# A minibinder across the cleft of lysozyme

The binder covered a cleft in lysozyme, with helices along the floor and loops forming the rims. This surface mixed exposed backbone groups and charged side chains with small hydrophobic patches.

Target sequence: MGILIMARKINSNGLKLIQEFEGLRLTAYADIGGIPTIGWGNTNSVTKTDVAKKKTITKVEAERLLKADVSTFEKTVDSLTKVPLNDNQFAALVSFSFNVGSAAFGKSTLLKLLNASDYKGAAAQFARWNKVNTKTVAGLTRRRAAERALFETVPAKNLLDEAPAKVCK

Starting binder, 79 residues: MSRLTMIIEPVERDPDGRRYILVRVYNADGEFLKALRVPIEPGQDPNDAFVEEMKRHFSMRRFLQGVAEGRIRIEYLPQ

Folding the sequences together gives this model.
């Protein structure tokens, strides 16, 4: 690609949120479907041979893999949102999209409300995403609440940096 | 992408009186792959126990997206 794109990145709040809810495996394993998996759910940097040999990675490497996997969802959120997002809002949406998938995020009422500048309506939509196969799941209820809370939290950097927000039009 | 079917059997009790569910897993061709014995903690909702057990067998993202997108089908057998 001949265009330099300055990709927006999830902040540490968002990364910690994903890590809290995704579970960590430092030794390669095959999931029930036979898919080699390692770290926080990475499937594209691990092979069947790695599983057979019980390849082990460090937590630092697991973080690198997670950041690489998250990059797709950073691009999804950035491309589909048409309104300003602070860093915590961006992180919450990336965590949400990472969990529910880009297609589901793109079709969500959450995104529609957000793109209509209804930030409070969008925040209320997180709670609706708490089901597996029509049944409410306590773990998803907790995850959605954490994502909503992040979405509604003003970033500390923005509170301390009033000068850029005062750039005259 | 291979579709999986998970058949969730009714809640049972072991000889010690502890609750559990059996989950039988089949591939897209209907072939049996494995059975999972999912313990249910005191006071725990059986569906929460099932979803918590899936963390041992998938990344949670892959499990949840698989269900939402039809790659993992979940069926509950009646009592």
């Amino acid at each position: 690609m001949g265009i330099l794109i300055m990709a927006r990145k999830i902040n540490s709040n968002g990364l910690k949120l994903i890590q809290e809810f995704e579970g960590l495996r430092l030794t390669a394993y095959a999931d029930i479907g036979g898919i080699p998996t390692i770290g926080w759910g990475n499937t594209n940097s691990v092979t069947k041979t790695d599983v057979a040999k019980k390849k082990t990675i460090t937590k630092v490497e697991a973080e690198r893999l997670l950041k690489a996997d998250v990059s797709t969802f950073e691009k999804t959120v950035d491309s589909l949102t048409k309104v300003p997002l602070n860093d915590n809002q961006f992180a919450a949406l990336v965590s949400f999209s990472f969990n529910v998938g880009s297609a589901a995020f793109g079709k969500s009422t959450l995104l529609k409300l957000l793109n209509a500048s209804d930030y409070k309506g969008a925040a209320a939509q997180f709670a609706r995403w708490n089901k597996v196969n029509t049944k409410t799941v306590a773990g998803l209820t907790r995850r959605r609440a954490a994502e909503r809370a992040l979405f509604e939290t003003v970033p500390a950097k923005n509170l301390l940096d009033e000068a850029p927000a005062k750039v005259c039009k | 992408m291979s579709r999986l079917t998970m058949i969730i059997e009714p809640v049972e009790r072991d000889p010690d009186g502890r609750r559990y569910i059996l989950v039988r897993v089949y591939n897209a061709d209907g072939e049996f792959l494995k059975a999972l014995r999912v313990p249910i903690e005191p006071g725990q909702d059986p569906n929460d126990a099932f979803v918590e057990e899936m963390k041992r067998h998938f990344s949670m993202r892959r499990f949840l997206q698989g269900v939402a997108e039809g790659r993992i089908r979940i069926e509950y057998l009646p009592q």

Binder helix 2 lay in the cleft, against target E22, F98, N99 and V100. On one rim, binder L4, V25, H57 and F58 surrounded target I32. On the other, both binder helices and strand 5 met the target stretch from V132 to A138.

All structures and effects described here are computed predictions, untested by experiment. Each step applied its swaps to the working design, the best sequence up to that point, and was compared with it. Swaps always refer to binder residues.

## Helix 2 and the cleft floor

Step 1 examined R56K+R61H, and the result was a gain in predicted binding over the starting design. Binder H61 kept the backbone hydrogen bond that arginine had made to target E22, added a side-chain bond to it, and settled against target G41 and F98. The compact imidazole seemed better placed to reach that carboxylate. Binder K56 also formed a backbone hydrogen bond to target R25, which R56 had only grazed, so either swap could have helped. Both were carried forward.

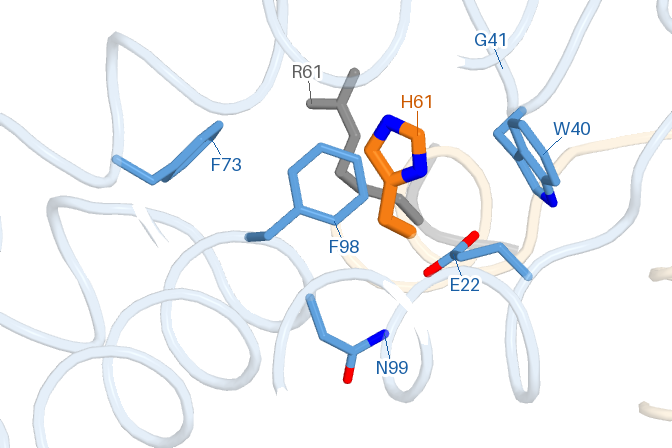
Binder R61H, with the old side chain in gray, the new one in orange, and target residues including E22, G41 and F98 in blue. Here and below, any dashes link polar atoms that lie close in one sampled model; the text counts only contacts that most of the models share.

Once F63G+Q65V was in the sequence at step 2, predicted affinity was much lower. Glycine gave up the contact between binder F63 and target V132. Valine could not replace the hydrogen bond from binder Q65 to the backbone of target F98, and binder H61 lost its side-chain bond to target E22. Both new residues are also relatively poor helix formers, which may have added to the cost.

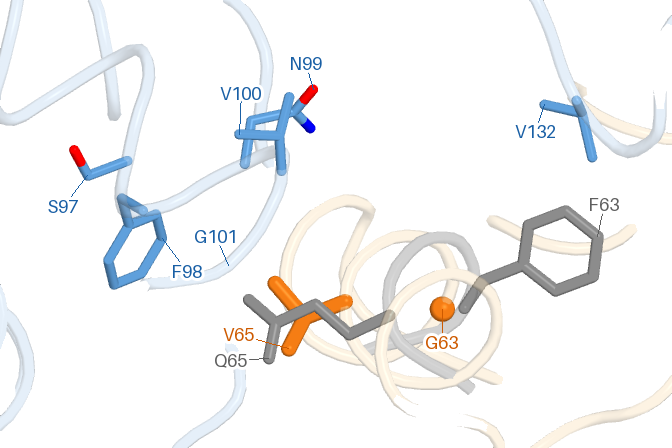
Binder Q65V and F63G with target F98, N99, V100 and V132.

The H61I+R62H mutant of step 3 was expected to bind less avidly than the working design. Binder I61 still touched target E22 but made no hydrogen bond to it. Binder H62 stayed against target T43 without arginine's salt bridge to target D31. Both acids thus lost a polar partner, a plausible reason for the decline.

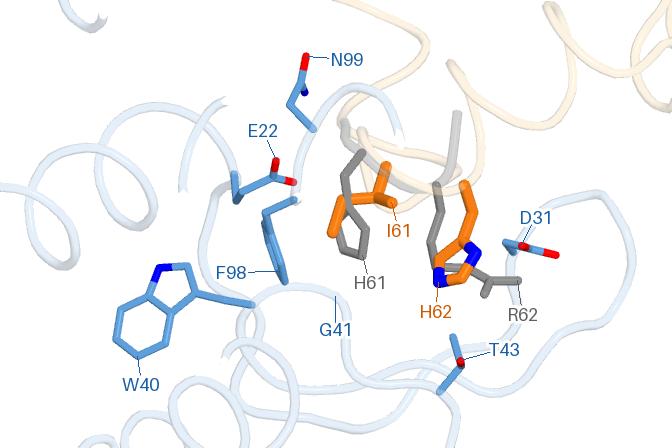
Binder H61I and R62H with target E22, D31, T43 and F98.

## The rims around target I32 and V132

Step 4 tested D48W+L64W and returned a large loss in modelled binding. Binder D48 had hydrogen-bonded to the backbone of target A138, whereas W48 rested on target R142. Binder W64 kept target N99 and L140 but exchanged V100 for V132. The missing bond, crowding by the indole rings, or both could have been responsible.

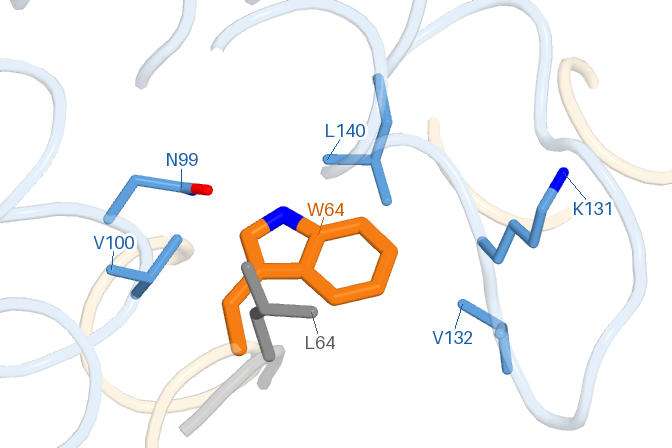
Binder L64W with target N99, V100, V132 and L140.

With N47F+F58P in place at step 5, computed affinity fell sharply. Binder N47 had lain against target K135, and binder F58 against target D31 and I32. The variant could not be placed reliably, so its contacts were unknown. Proline removed an aromatic side chain and may have distorted the loop leading into helix 2.

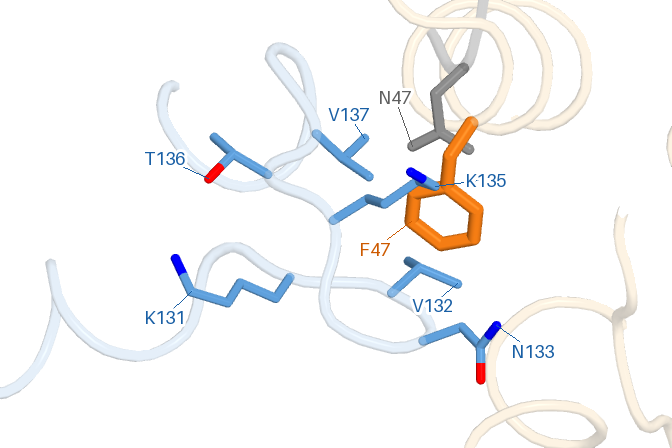
Binder N47F, overlaid on the earlier design's pose, near target V132, K135 and V137.

In step 6, the F58K+Y76K mutant was predicted to bind far less avidly than the working design. Again no dependable arrangement of the complex emerged. Judging from the earlier contacts, one lysine replaced the ring covering hydrophobic target I32, and the other put a positive charge near target K135. Either would be a poor chemical match.

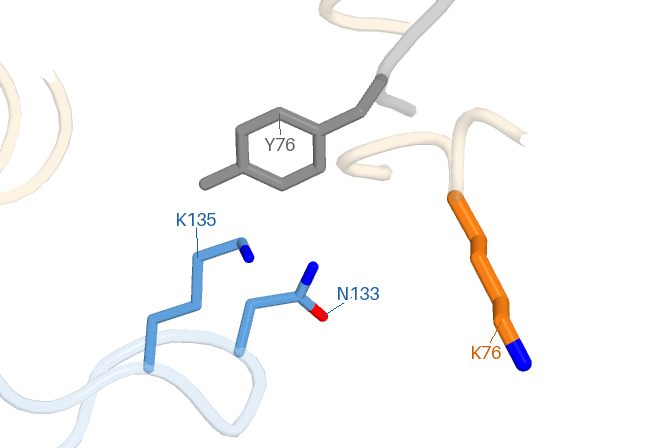
Binder Y76K, overlaid on the earlier design's pose, near target N133 and K135.

For V25E+D48L, examined in step 7, the result was a large drop in predicted binding. The binder's position was too uncertain to read contacts from. V25 had belonged to its nonpolar surface against target I32, where a carboxylate would probably be costly to bury, and leucine could not reproduce aspartate's hydrogen bond to target A138.

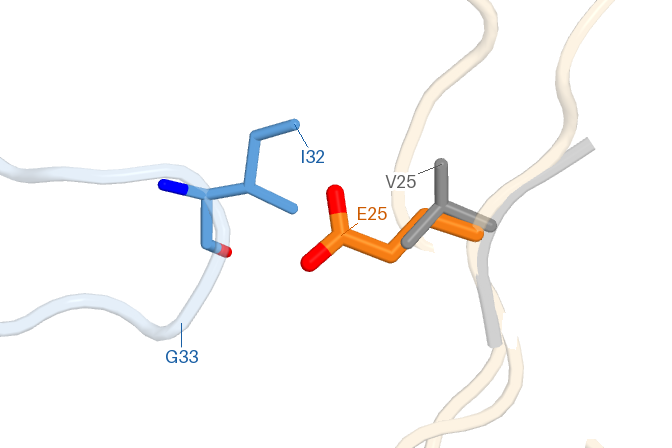
Binder V25E, overlaid on the earlier design's pose, near target I32 and G33.

## Around target F98 and V100

Once H61R+Q65K was introduced at step 8, modelled affinity was lower. Returning binder position 61 to arginine preserved the backbone bond to target E22 but removed the side-chain one. Binder K65 found no stable partner, where glutamine had bonded to target F98 and touched V100 and G101. Long cationic side chains appeared to be poor substitutes here, although their effects were not separated.

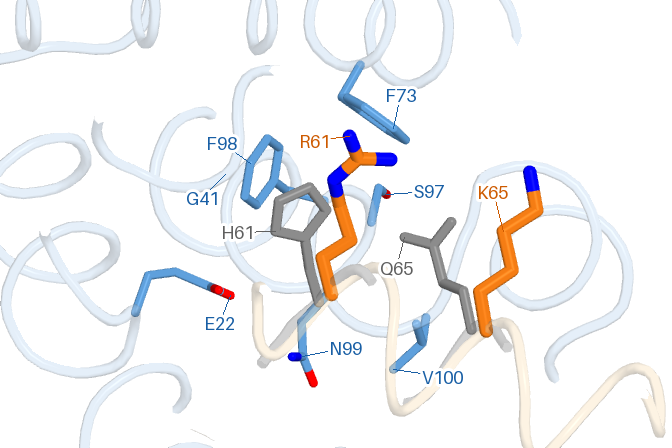
Binder H61R and Q65K with target E22, G41, F98 and V100.

The L36P+Q65S mutant of step 9 was expected to hold the target much more weakly. Binder S65 made a backbone-to-backbone hydrogen bond with target N99, but the side-chain bond to target F98 was gone. Binder P36 touched target I32 more fully than leucine had, while binder L4 lost that contact. Serine was probably too short, and proline, which lacks an amide hydrogen, may have disturbed strand 4.

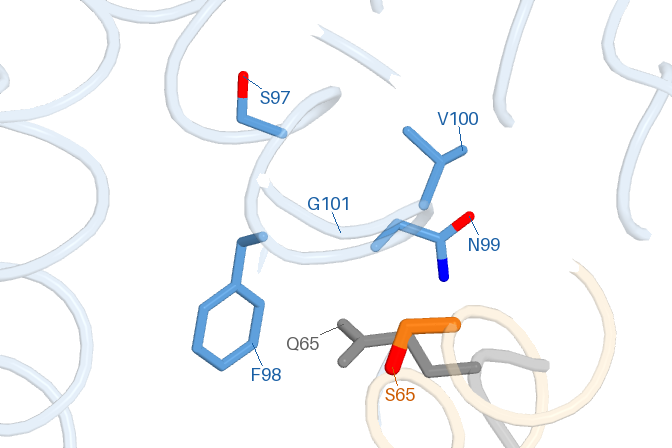
Binder Q65S with the target segment from S97 to G101.

Step 10 examined V51M+A68R, and predicted binding showed a gain over the working design. Binder M51 kept valine's contact with target V137 and extended to V132, which binder F63 no longer touched. Binder R68 reached target V100 and W129, where alanine had made no lasting contact, and binder S59 gained a backbone hydrogen bond to target Y29. The longer side chains apparently covered more nonpolar surface. Both swaps joined the working design.

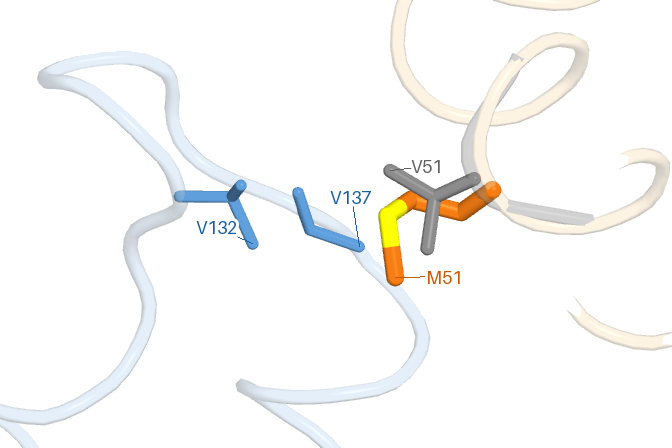
Binder V51M with target V132 and V137.

## The surface around target I32

With V25L+L36E in the sequence at step 11, computed affinity was far lower. Binder L25 still met target I32, binder E36 lost leucine's marginal contact with it, and the bond from binder S59 to target Y29 disappeared. These modest changes did not explain so large a loss. Crowding, or a charge beside a hydrophobic cluster, remained possible causes.

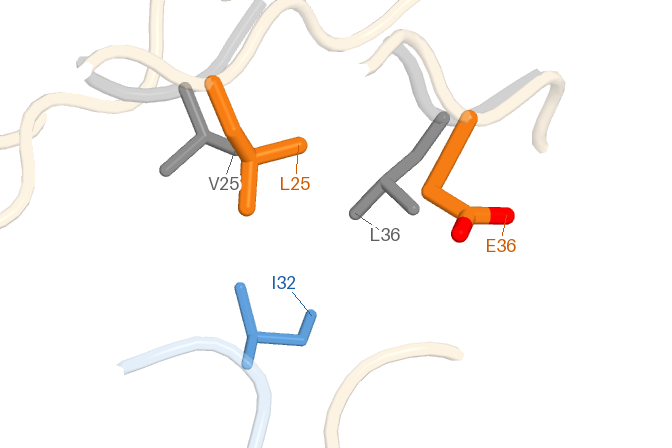
Binder V25L and L36E with target I32.

Step 12's K34L+H57K mutant was predicted to bind less tightly than the working design. Binder K34 had by now come to rest on target I32, which L34 only brushed, while binder K57 preserved histidine's contact there. Binder M6, L36 and M54 also closed in on that isoleucine, but binder S59 lost its bond to target Y29. Gathering more side chains around this rim did not by itself improve the prediction.

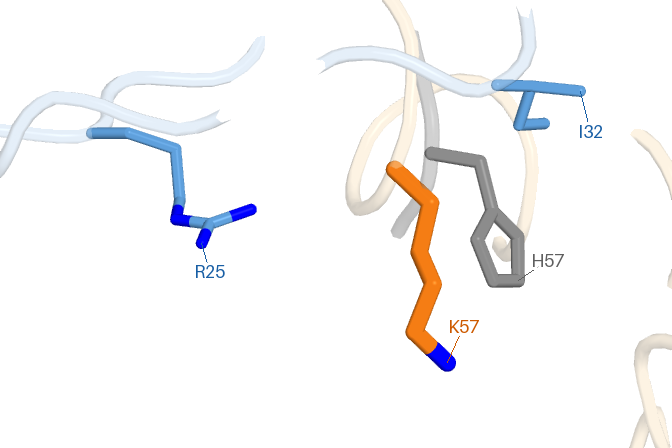
Binder H57K with target R25 and I32.

## Helix 2 beside target E22

Step 13 assessed H61V+L64Y, and the outcome was a large loss in predicted binding. Binder V61 retained the backbone bond to target E22 but could offer none from its side chain. Binder Y64 spread onto target N99 and V132, while binder Q65 slipped off target V100. As with tryptophan in step 4, a large ring at binder position 64 may have crowded the cleft.

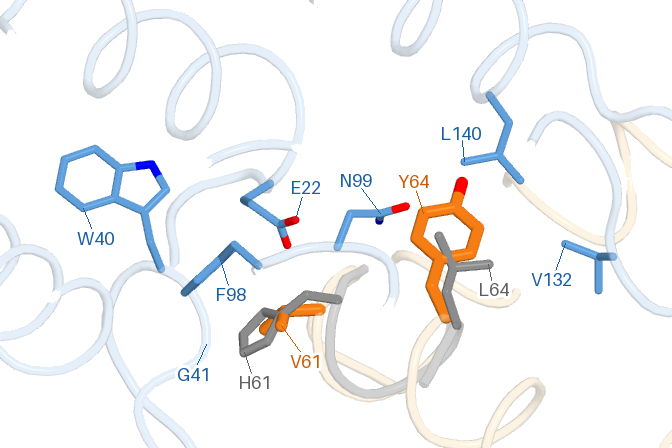
Binder H61V and L64Y with target E22, N99, V132 and L140.

Once E52D+M60P was present at step 14, predicted affinity was higher. Binder position 52 had no persistent target contact with either acid. Binder P60 lay against target E22, replacing a backbone hydrogen bond made by M60, so the contacts alone did not explain the gain. Proline often suits the first turn of a helix and may have steadied the start of helix 2. Both swaps were kept.

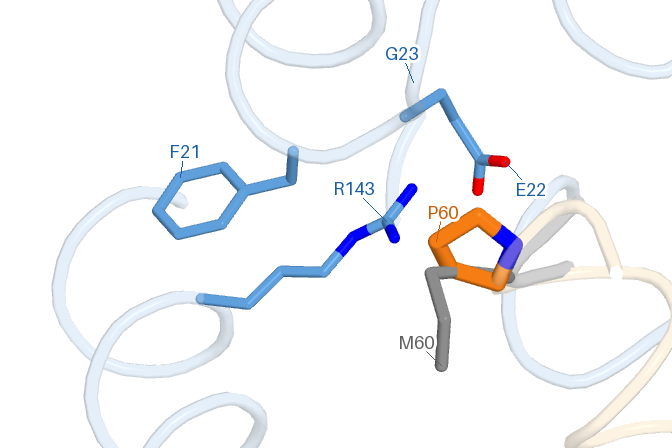
Binder M60P with target F21, E22, G23 and R143.

The H61R+Q65R mutant of step 15 was expected to bind less avidly than this new working design. Both arginines stayed on the cleft floor, with binder R65 along target N99, V100 and G101. However, the side-chain hydrogen bonds to target E22 and the F98 backbone were lost. As in step 8, the placement of polar groups seemed to matter more than positive charge.

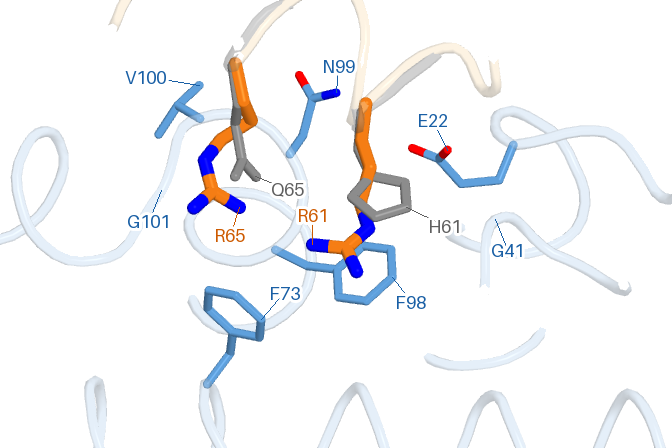
Binder H61R and Q65R with target E22, F98, N99, V100 and G101.

## The sheet and the flanks of the cleft

Step 16 examined L4F+I74M, and modelled binding was roughly at parity with the working design. Binder F4 covered target I32 and G33 as leucine had. Binder M74 kept the backbone bond to target N133 and added contact with V132, while binder K34 left target I32. These strand positions seemed to tolerate other hydrophobic residues, but the swaps were not adopted.

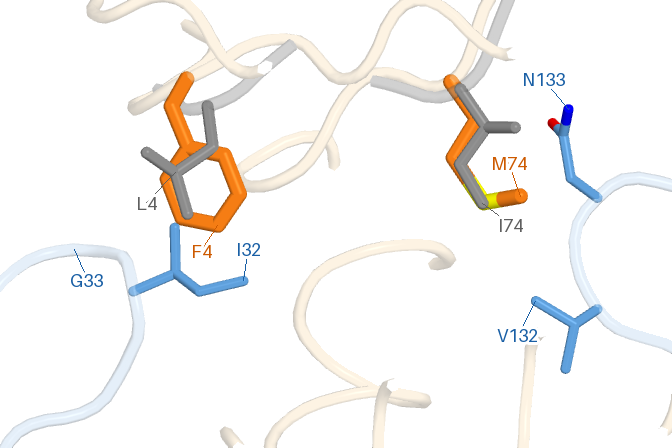
Binder I74M and L4F with target I32, G33, V132 and N133.

With L64V+V67A installed at step 17, predicted affinity was essentially unchanged. Binder V64 held target N99 and L140 but lost V100, and binder A67 only skimmed target V132. Meanwhile binder R62 regained its salt bridge to target D31, and binder R68 its contact with target V100, perhaps offsetting the thinner packing. The working design stayed as it was.

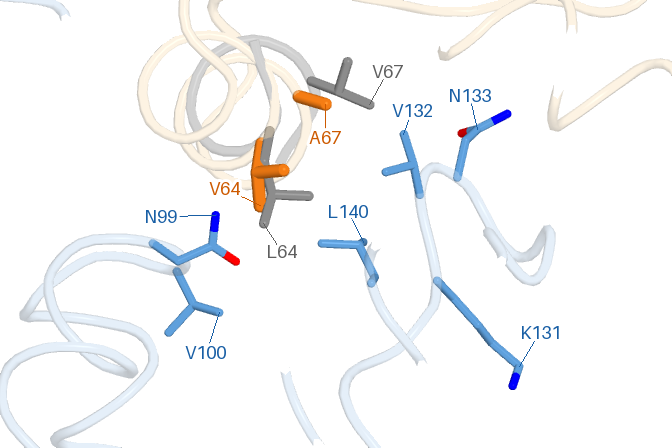
Binder L64V and V67A with target N99, V100, V132 and L140.

The S59K+Y76P mutant of step 18 was predicted to bind far less avidly. Binder K59 hydrogen-bonded to target T43, where serine had sat lightly near target E22, Y29 and G41. Binder P76 lost tyrosine's contact with target K135. The whole binder shifted, pulling its L4 off target I32 and G33 and its F58 off target D31. Lysine's bulk or proline's effect on strand 5 could have caused the move, and neither swap was kept.

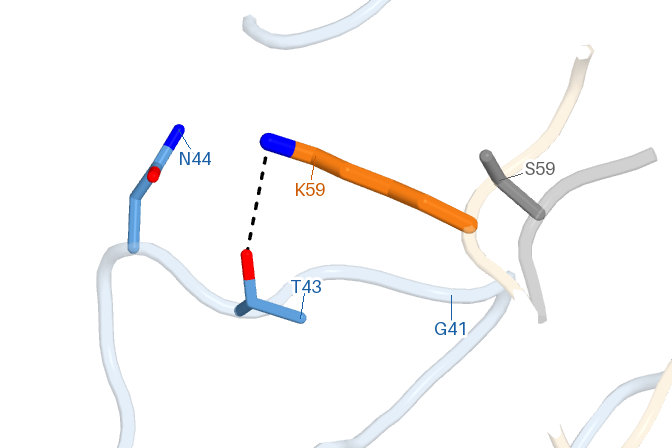
Binder S59K, with the old binder overlaid on the new pose, near target G41, T43 and N44.

## The interface as a whole

The best design came from step 14 and carried V51M+E52D+R56K+M60P+R61H+A68R. Its predicted binding was far better than that of the starting sequence, and its interface was modelled with confidence.

Final binder: MSRLTMIIEPVERDPDGRRYILVRVYNADGEFLKALRVPIEPGQDPNDAFMDEMKKHFSPHRFLQGVREGRIRIEYLPQ

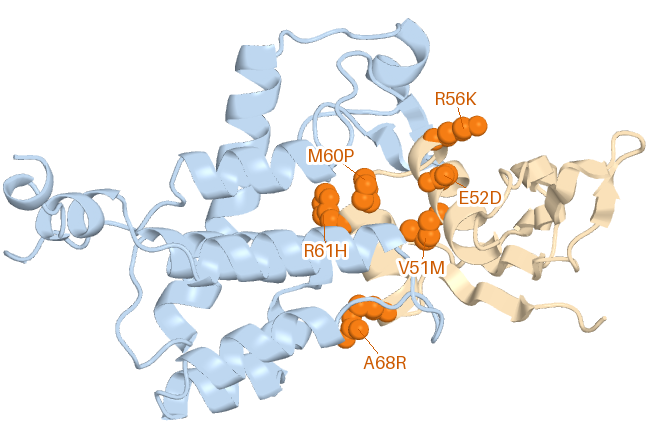
The whole final complex, with the target in pale blue, the binder in pale orange, and side chains that differ from the start as orange spheres.

Because swaps came in pairs, preferences at single positions remained inferences. On the cleft floor, the predictions favored well-placed hydrogen bonds: binder H61 to target E22, and binder Q65 to the backbone of target F98. Every variant that replaced either fared worse. Around them, the favored binder had proline at 60, an aliphatic residue at 64 against target L140, and arginine at 68 reaching target W129.

On the rims, the predictions favored hydrophobic binder residues at 4, 25 and 58 around target I32, and methionine at 51 across target V132 and V137. They also favored keeping binder D48 as a hydrogen-bond acceptor for target A138, and binder Y76 against target K135.

The changes to avoid in the binder, by these predictions, were large aromatics at 64, long cations or nonpolar residues at 61 and 65, new charges around target I32, and proline in strands 4 and 5 or in place of binder F58.